User: Which surface of the flagellar protein FlgN, from Alcaligenaceae, does this 68-residue minibinder cover?

Target: MSTQSLQSCLNQAISVLESFNQTLSQENDLLLTTHDDSDLLAFTQKKNQFLAELETQHEACGRALSALGLENSHEGLVTAAESDAELATIVQRFFELAETAQHQNNQNGIIIQTYLEHNQQALQAITSMMQRSEQVYTAQGKTRPHKLQHSAIKA

Starting binder: MSDKELKKLREKAKEATLNLLAEKKATLYAAYSLHYMLYDGGSIEEAFEEFVRELEELEEEIEEVEEE

Modelled complex:
């Protein structure tokens, strides 16, 4: 009885992970072609949707595992799989998809971090250009420079 | 480049940076969820909380650019 419920929620989680793996591959392609940031919002929304859908299946799997006397955990899934060959196949597929997603998501995260650091540097450069432009104006009428990064009064 | 053009460029760069921060945060939450599914965590929670704190501090710094 409860193993059919566990199979059902794991099959739903597999479907979510298959869709998420497609999203991660598409994101990787975007990040490697250095497209503009307008496409990035769609990936943020899809990842948030993935997290919400996965939470739903996590809760359903937790109830099914509890009905078997098992914890809602990786070890609970492994234990359940030991007594049911069909469930073992489904659990293995679930872990394979999660591992694939983890690898790609981590790779994408590294690329995103690199772009974030570059954009922070660009913001600093633009701010310095604006301060230098103000300094030229001040030198023509005043001598006081305007500095963004030297504000010690940040909250 | 004119002052107006520099302000527009800064606003675009700030918006792009905030969009990247949102994407990084979503990626971090996904990484946490995937790790927990695979390993039952235990040791990952402290690192996750630290990374989230770092991203939130950076977000505040980026938002403050307009205040100066």
């Amino acid at each position: 009885m409860s193993t059919q419920s566990l199979q059902s929620c794991l099959n739903q989680a597999i479907s979510v992970l298959e869709s998420f793996n497609q999203t991660l591959s598409q994101e990787n392609d975007l990040l490697l072609t250095t497209h503009d940031d307008s496409d990035l919002l769609a990936f943020t929304q899809k990842k948030n949707q993935f997290l919400a859908e996965l939470e739903t299946q996590h809760e359903a799997c937790g109830r099914a595992l509890s009905a078997l006397g098992l914890e809602n955990s990786h070890e609970g899934l492994v234990t359940a799989a030991e007594s049911d060959a069909e469930l073992a196949t489904i659990v293995q597929r679930f872990f394979e998809l999660a591992e694939t997603a983890q690898h790609q998501n981590n790779q994408n995260g590294i690329i995103i971090q690199t772009y974030l650091e570059h954009n922070q540097q660009a913001l600093q450069a633009i701010t310095s250009m604006m301060q230098r432009s103000e300094q030229v104006y001040t030198a023509q009428g005043k001598t006081r420079p305007h500095k963004l990064q030297h504000s010690a009064i940040k909250a | 480049m004119s002052d107006k053009e520099l302000k527009k460029l800064r606003e675009k760069a700030k918006e792009a940076t905030l969009n990247l921060l949102a994407e990084k945060k979503a990626t971090l939450y996904a990484a946490y969820s995937l790790h927990y599914m695979l390993y039952d965590g235990g040791s990952i929670e402290e690192a996750f909380e630290e990374f989230v704190r770092e991203l939130e501090e950076l977000e505040e710094e980026i938002e403050e650019v307009e205040e100066e």

Expert: It covers a long, mostly helical face. The binder's first helix runs from target M130 and L123, past L40 and K47, to a largely hydrophobic patch around F94 and A98. All structures and outcomes here are computed, with no experiment behind them.

User: What do the binder mutations A22P and Y39E do?

Expert: They are predicted to diminish binding sharply. Binder A22 and Y39 only graze target T44 and Q102, respectively, yet the mutant cannot be placed reliably. Proline may disrupt the first helix, though its effect is not isolated.

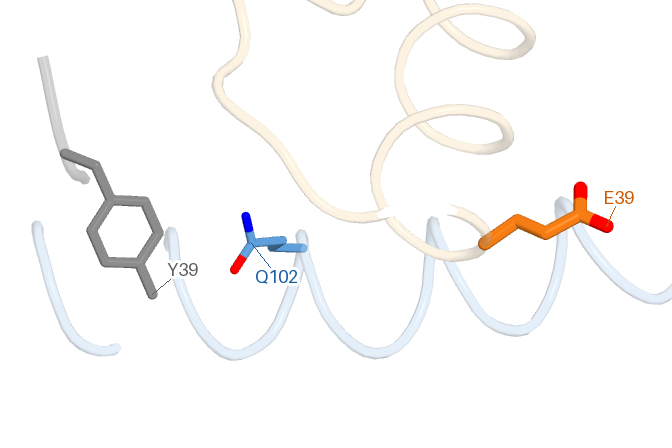
Y39E overlaid on the earlier pose near target Q102, with the old side chain gray, the new one orange and target residues blue. Here and below, any dashes link polar atoms that lie close in one sampled model; the text goes by what most predictions agree on, which may be fewer bonds.

User: And L9F with E64K?

Expert: Predicted binding is essentially unchanged. Either side chain at binder position 9 just brushes target I126, and position 64 makes no lasting contact.

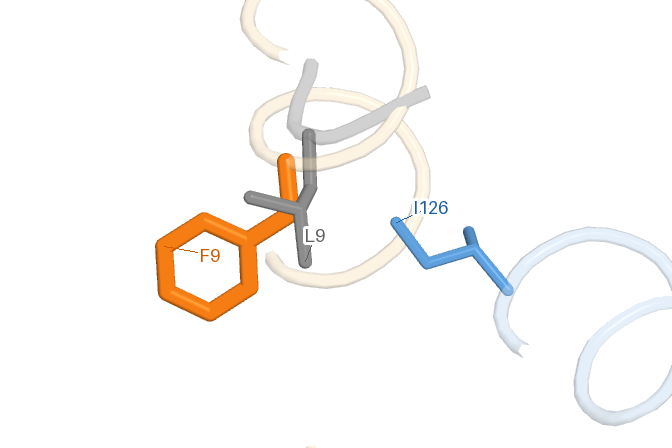
L9F beside target I126.

User: How about A16E and Y39D?

Expert: This pair is predicted to diminish binding greatly. Binder A16 lightly touches target D37 and N119, and no dependable pose emerges after mutation. Glutamate might repel D37, but this design also puts an acid at binder position 39 again.

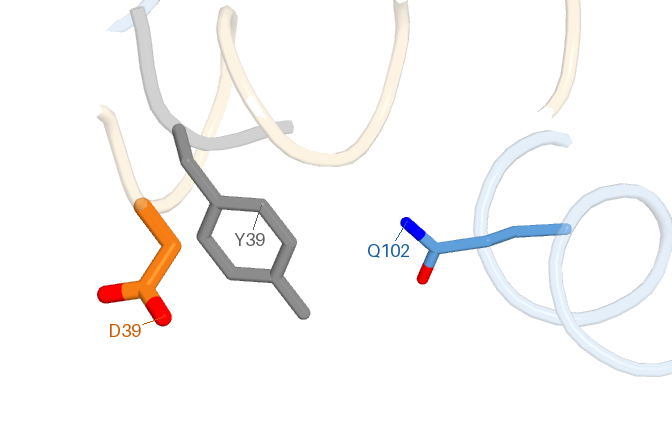
Y39D near target Q102, overlaid on the earlier pose.

User: What about A26E with L34T?

Expert: Binding is predicted to diminish steeply. Binder A26 originally rests against target K47, and binder L34 against A98, A101 and Q102; the mutant's placement is uncertain. Glutamate may crowd its site, while threonine may fill leucine's space poorly.

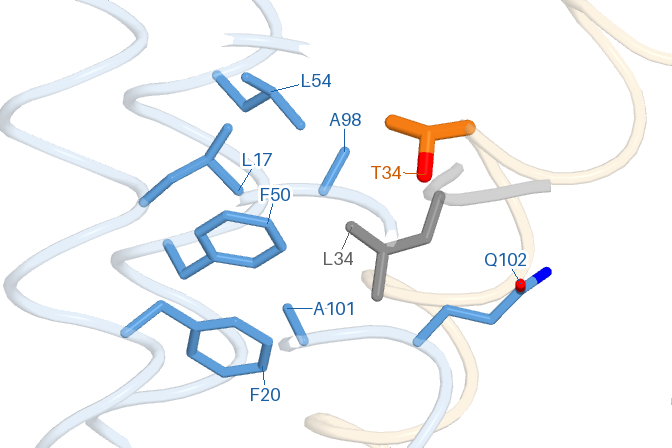
L34T overlaid on the earlier pose, near target A98, A101 and Q102.

User: What comes of R10K and L20Y?

Expert: Predicted binding stays about level. Binder K10 keeps target I126 and M130 and adds L123. Binder Y20 retains target L40, Y115 and L116, trading N119 for D37. The starting sequence remains the working design.

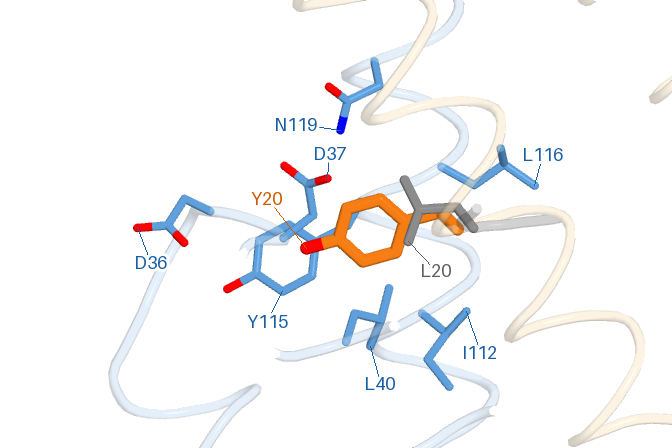
L20Y among target D37, L40, Y115 and L116.

User: And Y29T with E66P?

Expert: Together they are predicted to boost binding, and both enter the working design. Binder T29 settles against target L51, which tyrosine only skims. Binder P66 has no stable contact, but its neighbor V65 now meets target L123. A closer fit or a stiffer tail could be responsible.

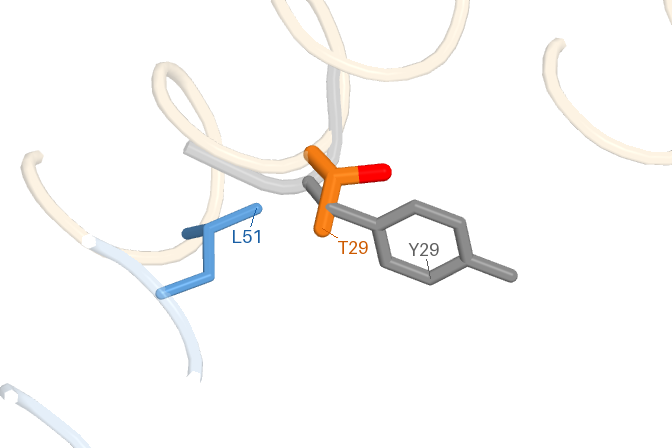
Y29T beside target L51.

User: How do Y39R and D40N fare?

Expert: They are predicted to diminish binding. Binder R39 leaves target Q102 to touch S73 and hydrogen-bond to the N72 backbone. However, binder N40 loses aspartate's hydrogen bond to the target H74 backbone, which may outweigh those gains.

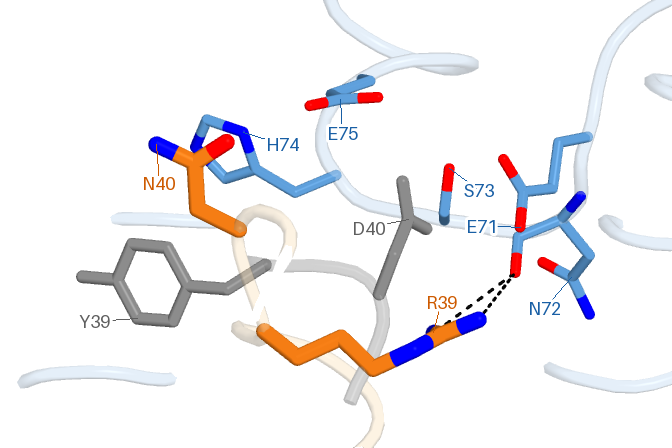
Y39R and D40N near target N72, S73 and H74, with the old binder overlaid on the new pose.

User: What about A22L and S33G?

Expert: Binding is predicted to diminish. Binder position 22 still only grazes target T44, while position 33 loses its faint contact with target L51. Glycine's flexibility may destabilize the helix.

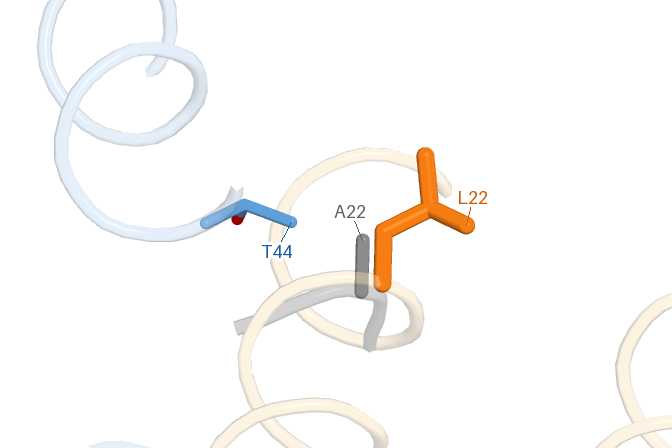
A22L beside target T44.

User: And L58F with P66E?

Expert: This design is predicted to diminish binding. Binder F58 engages target Q120 more fully and reaches H150, but binder I62 and V65 lose target L123. Removing the proline may loosen the tail, or the larger ring may displace it.

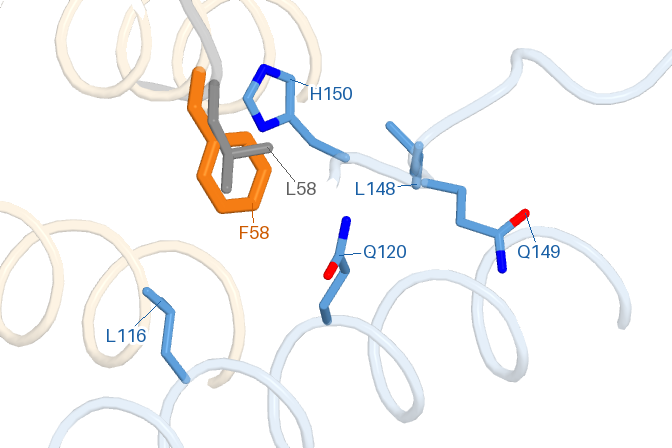
L58F near target Q120 and H150.

User: What if A22L accompanies K24Y?

Expert: The prediction is for little change. Binder L22 stays marginal at target T44. Binder Y24 keeps lysine's contact with target I112 and adds Q113, L116 and I153, but the extra contacts bring no clear benefit.

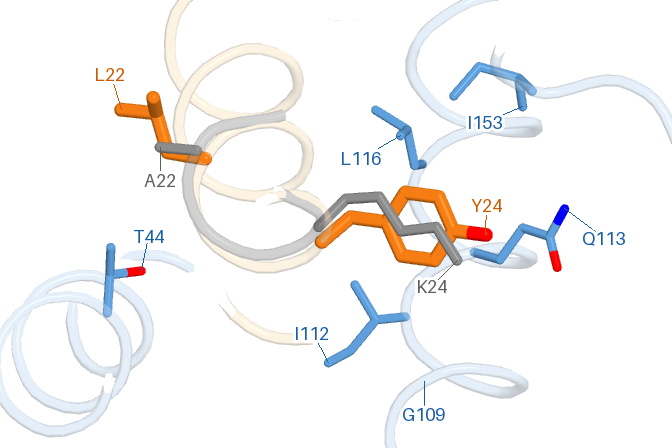
K24Y and A22L with target T44, I112, Q113, L116 and I153.

User: How about T17S and A26D?

Expert: They are predicted to diminish binding severely. Beforehand, binder T17 skims the target around N119 and binder A26 lies against K47; afterward, no reliable pose appears. Both designs with an acid at position 26 fare badly, suggesting it fits poorly despite the nearby lysine.

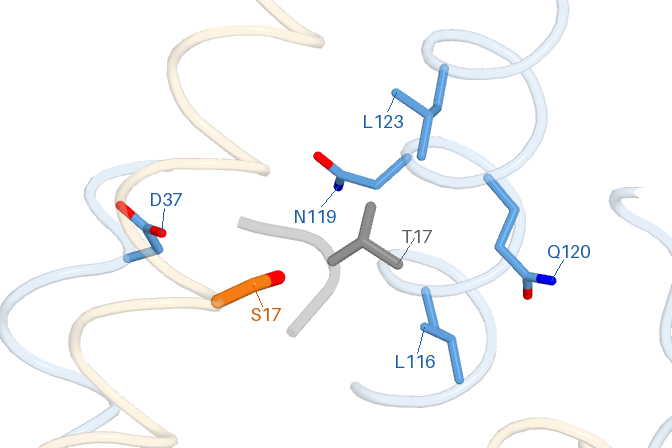
T17S overlaid on the earlier pose, near target L116, N119, Q120 and L123.

User: What does L20Y do with K24L?

Expert: The combination is predicted to boost binding, and the working design takes both. Binder Y20 adds target D37 to leucine's contacts, and binder L24 covers Q113 as well as I112. Binder T17 also gains a hydrogen bond to the target N119 backbone. Leucine plausibly suits the nonpolar I112 better than lysine does. Since L20Y makes little difference alongside R10K, the benefit may come from K24L or the pairing.

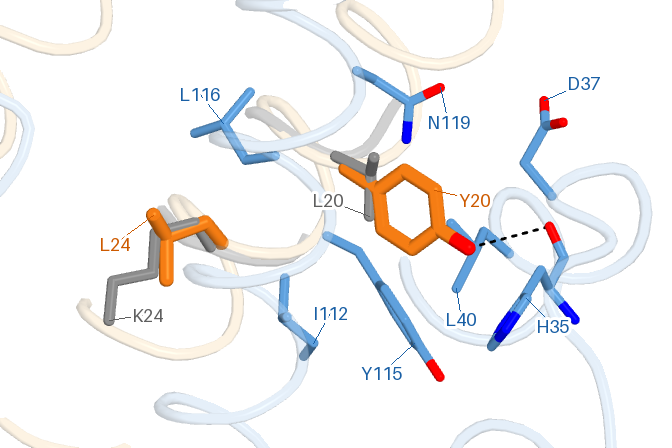
L20Y and K24L with target D37, L40, I112, Y115, L116 and N119.

User: And T27I with M37I?

Expert: These are predicted to diminish binding. Binder I27 reaches target G109 and I112 but lacks the hydroxyl that hydrogen-bonds to K47. Binder I37 keeps target L54 and F94 and adds H58 and F95. The lost bond may matter more than the added packing.

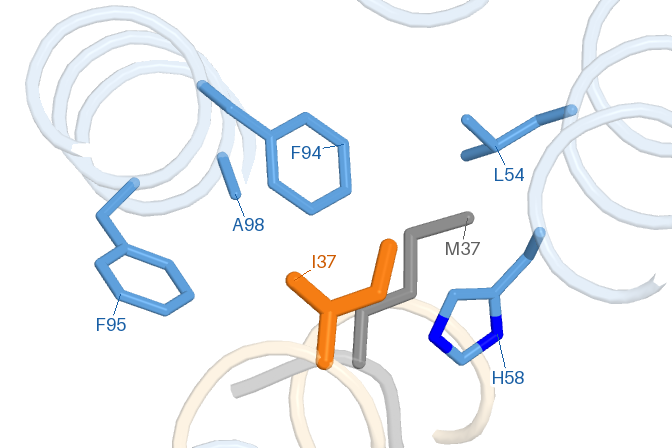
M37I among target L54, H58, F94 and F95.

User: What happens with A13D and L55Q?

Expert: Binding is predicted to diminish drastically. Binder position 13 still meets target L123, now setting a charge against a hydrophobic side chain, a likely penalty. Binder position 55 moves from brushing target L148 to contacting I110, hinting at a shifted second helix.

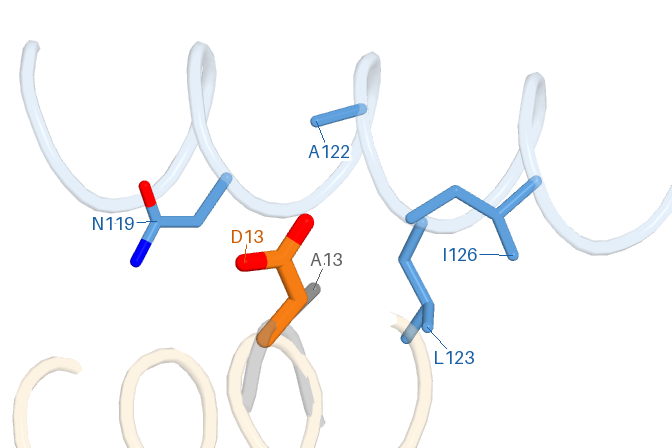
A13D near target A122, L123 and I126.

User: How about A26V and E64A?

Expert: Predicted binding holds roughly steady. Binder V26 keeps target K47 and adds T44 and N48, while position 64 stays off the interface. Binder D40 loses its hydrogen bond to target H74, perhaps offsetting the gain.

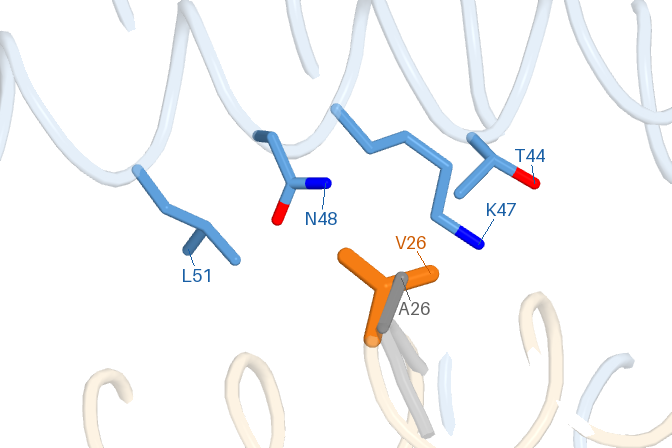
A26V beside target T44, K47 and N48.

User: And L34D with L58I?

Expert: They are predicted to diminish binding sharply. Binder L34 sits against target A98, A101 and Q102, and binder L58 against Q120, but the mutant has no trustworthy placement. Burying a charge at position 34 is the likelier cause.

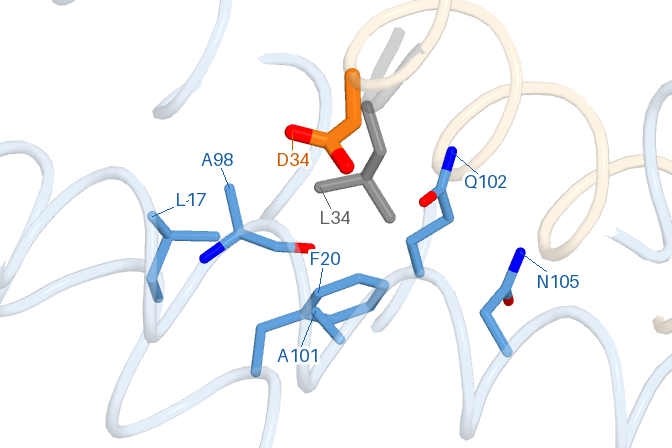
L34D overlaid on the earlier pose, near target A98, A101 and Q102.

User: What do A13I and E23Y give?

Expert: Predicted binding is much the same. Binder I13 keeps target L123 and adds A122. Binder Y23 gives up glutamate's salt bridge to target K47 and hydrogen bonds to T44, but replaces a like-charge approach to target E27 with a hydrogen bond. These effects may cancel.

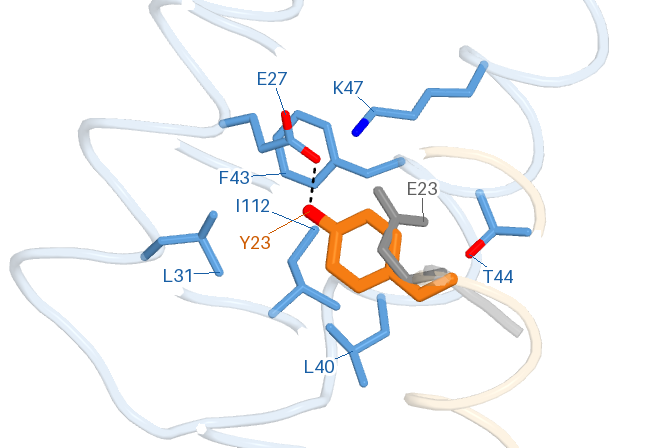
E23Y among target E27, F43, T44 and K47.

User: What about L24T and D40W?

Expert: This pair is predicted to diminish binding greatly. Binder T24 exchanges target I112 and Q113 for L116. Binder W40 spreads over target H58, L77, F94 and their neighbors and hydrogen-bonds to N72, but loses the bond to the H74 backbone. Its bulk may dislodge the helix, since binder L34 and L38 lose target A98 and F95, respectively.

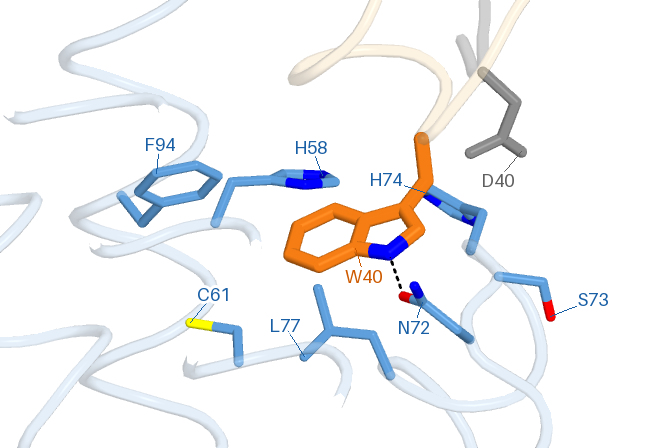
D40W among target H58, N72, H74, L77 and F94.

User: Which design is best overall, and what does this target want?

Expert: The best predicted design carries L20Y, K24L, Y29T and E66P: MSDKELKKLREKAKEATLNYLAELKATLTAAYSLHYMLYDGGSIEEAFEEFVRELEELEEEIEEVPEE

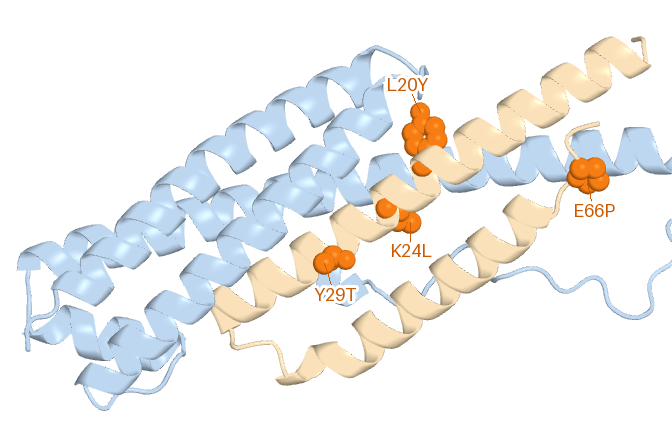
The final complex, with the target pale blue, the binder pale orange and side chains changed from the start as orange spheres.

The predictions favor an unbroken first helix with nonpolar side chains along the target's hydrophobic patches. Binder L34, M37 and L38 cover the region around target F94 and A98, and binder A30 meets F20 and L51. Binder position 13 appears to suit alanine or isoleucine against target L123, and position 26 alanine or valine against target K47. Binder Y20 with L24 is favored near target L40, I112 and L116, as is binder T29, at target L51, together with P66 in the tail.

The favored polar contacts link binder T27 to target K47 and binder D40 to the target H74 backbone. Binder E23 bonds to target T44 and K47, although tyrosine seems tolerated there.

The predictions argue against acids at binder positions 13, 16, 26, 34 and 39, proline or glycine within the first helix, threonine in place of L24 or L34, and trading the hydrogen bonds at 27 or 40 for bulk. Because the mutations come in pairs, each single-position preference remains an inference.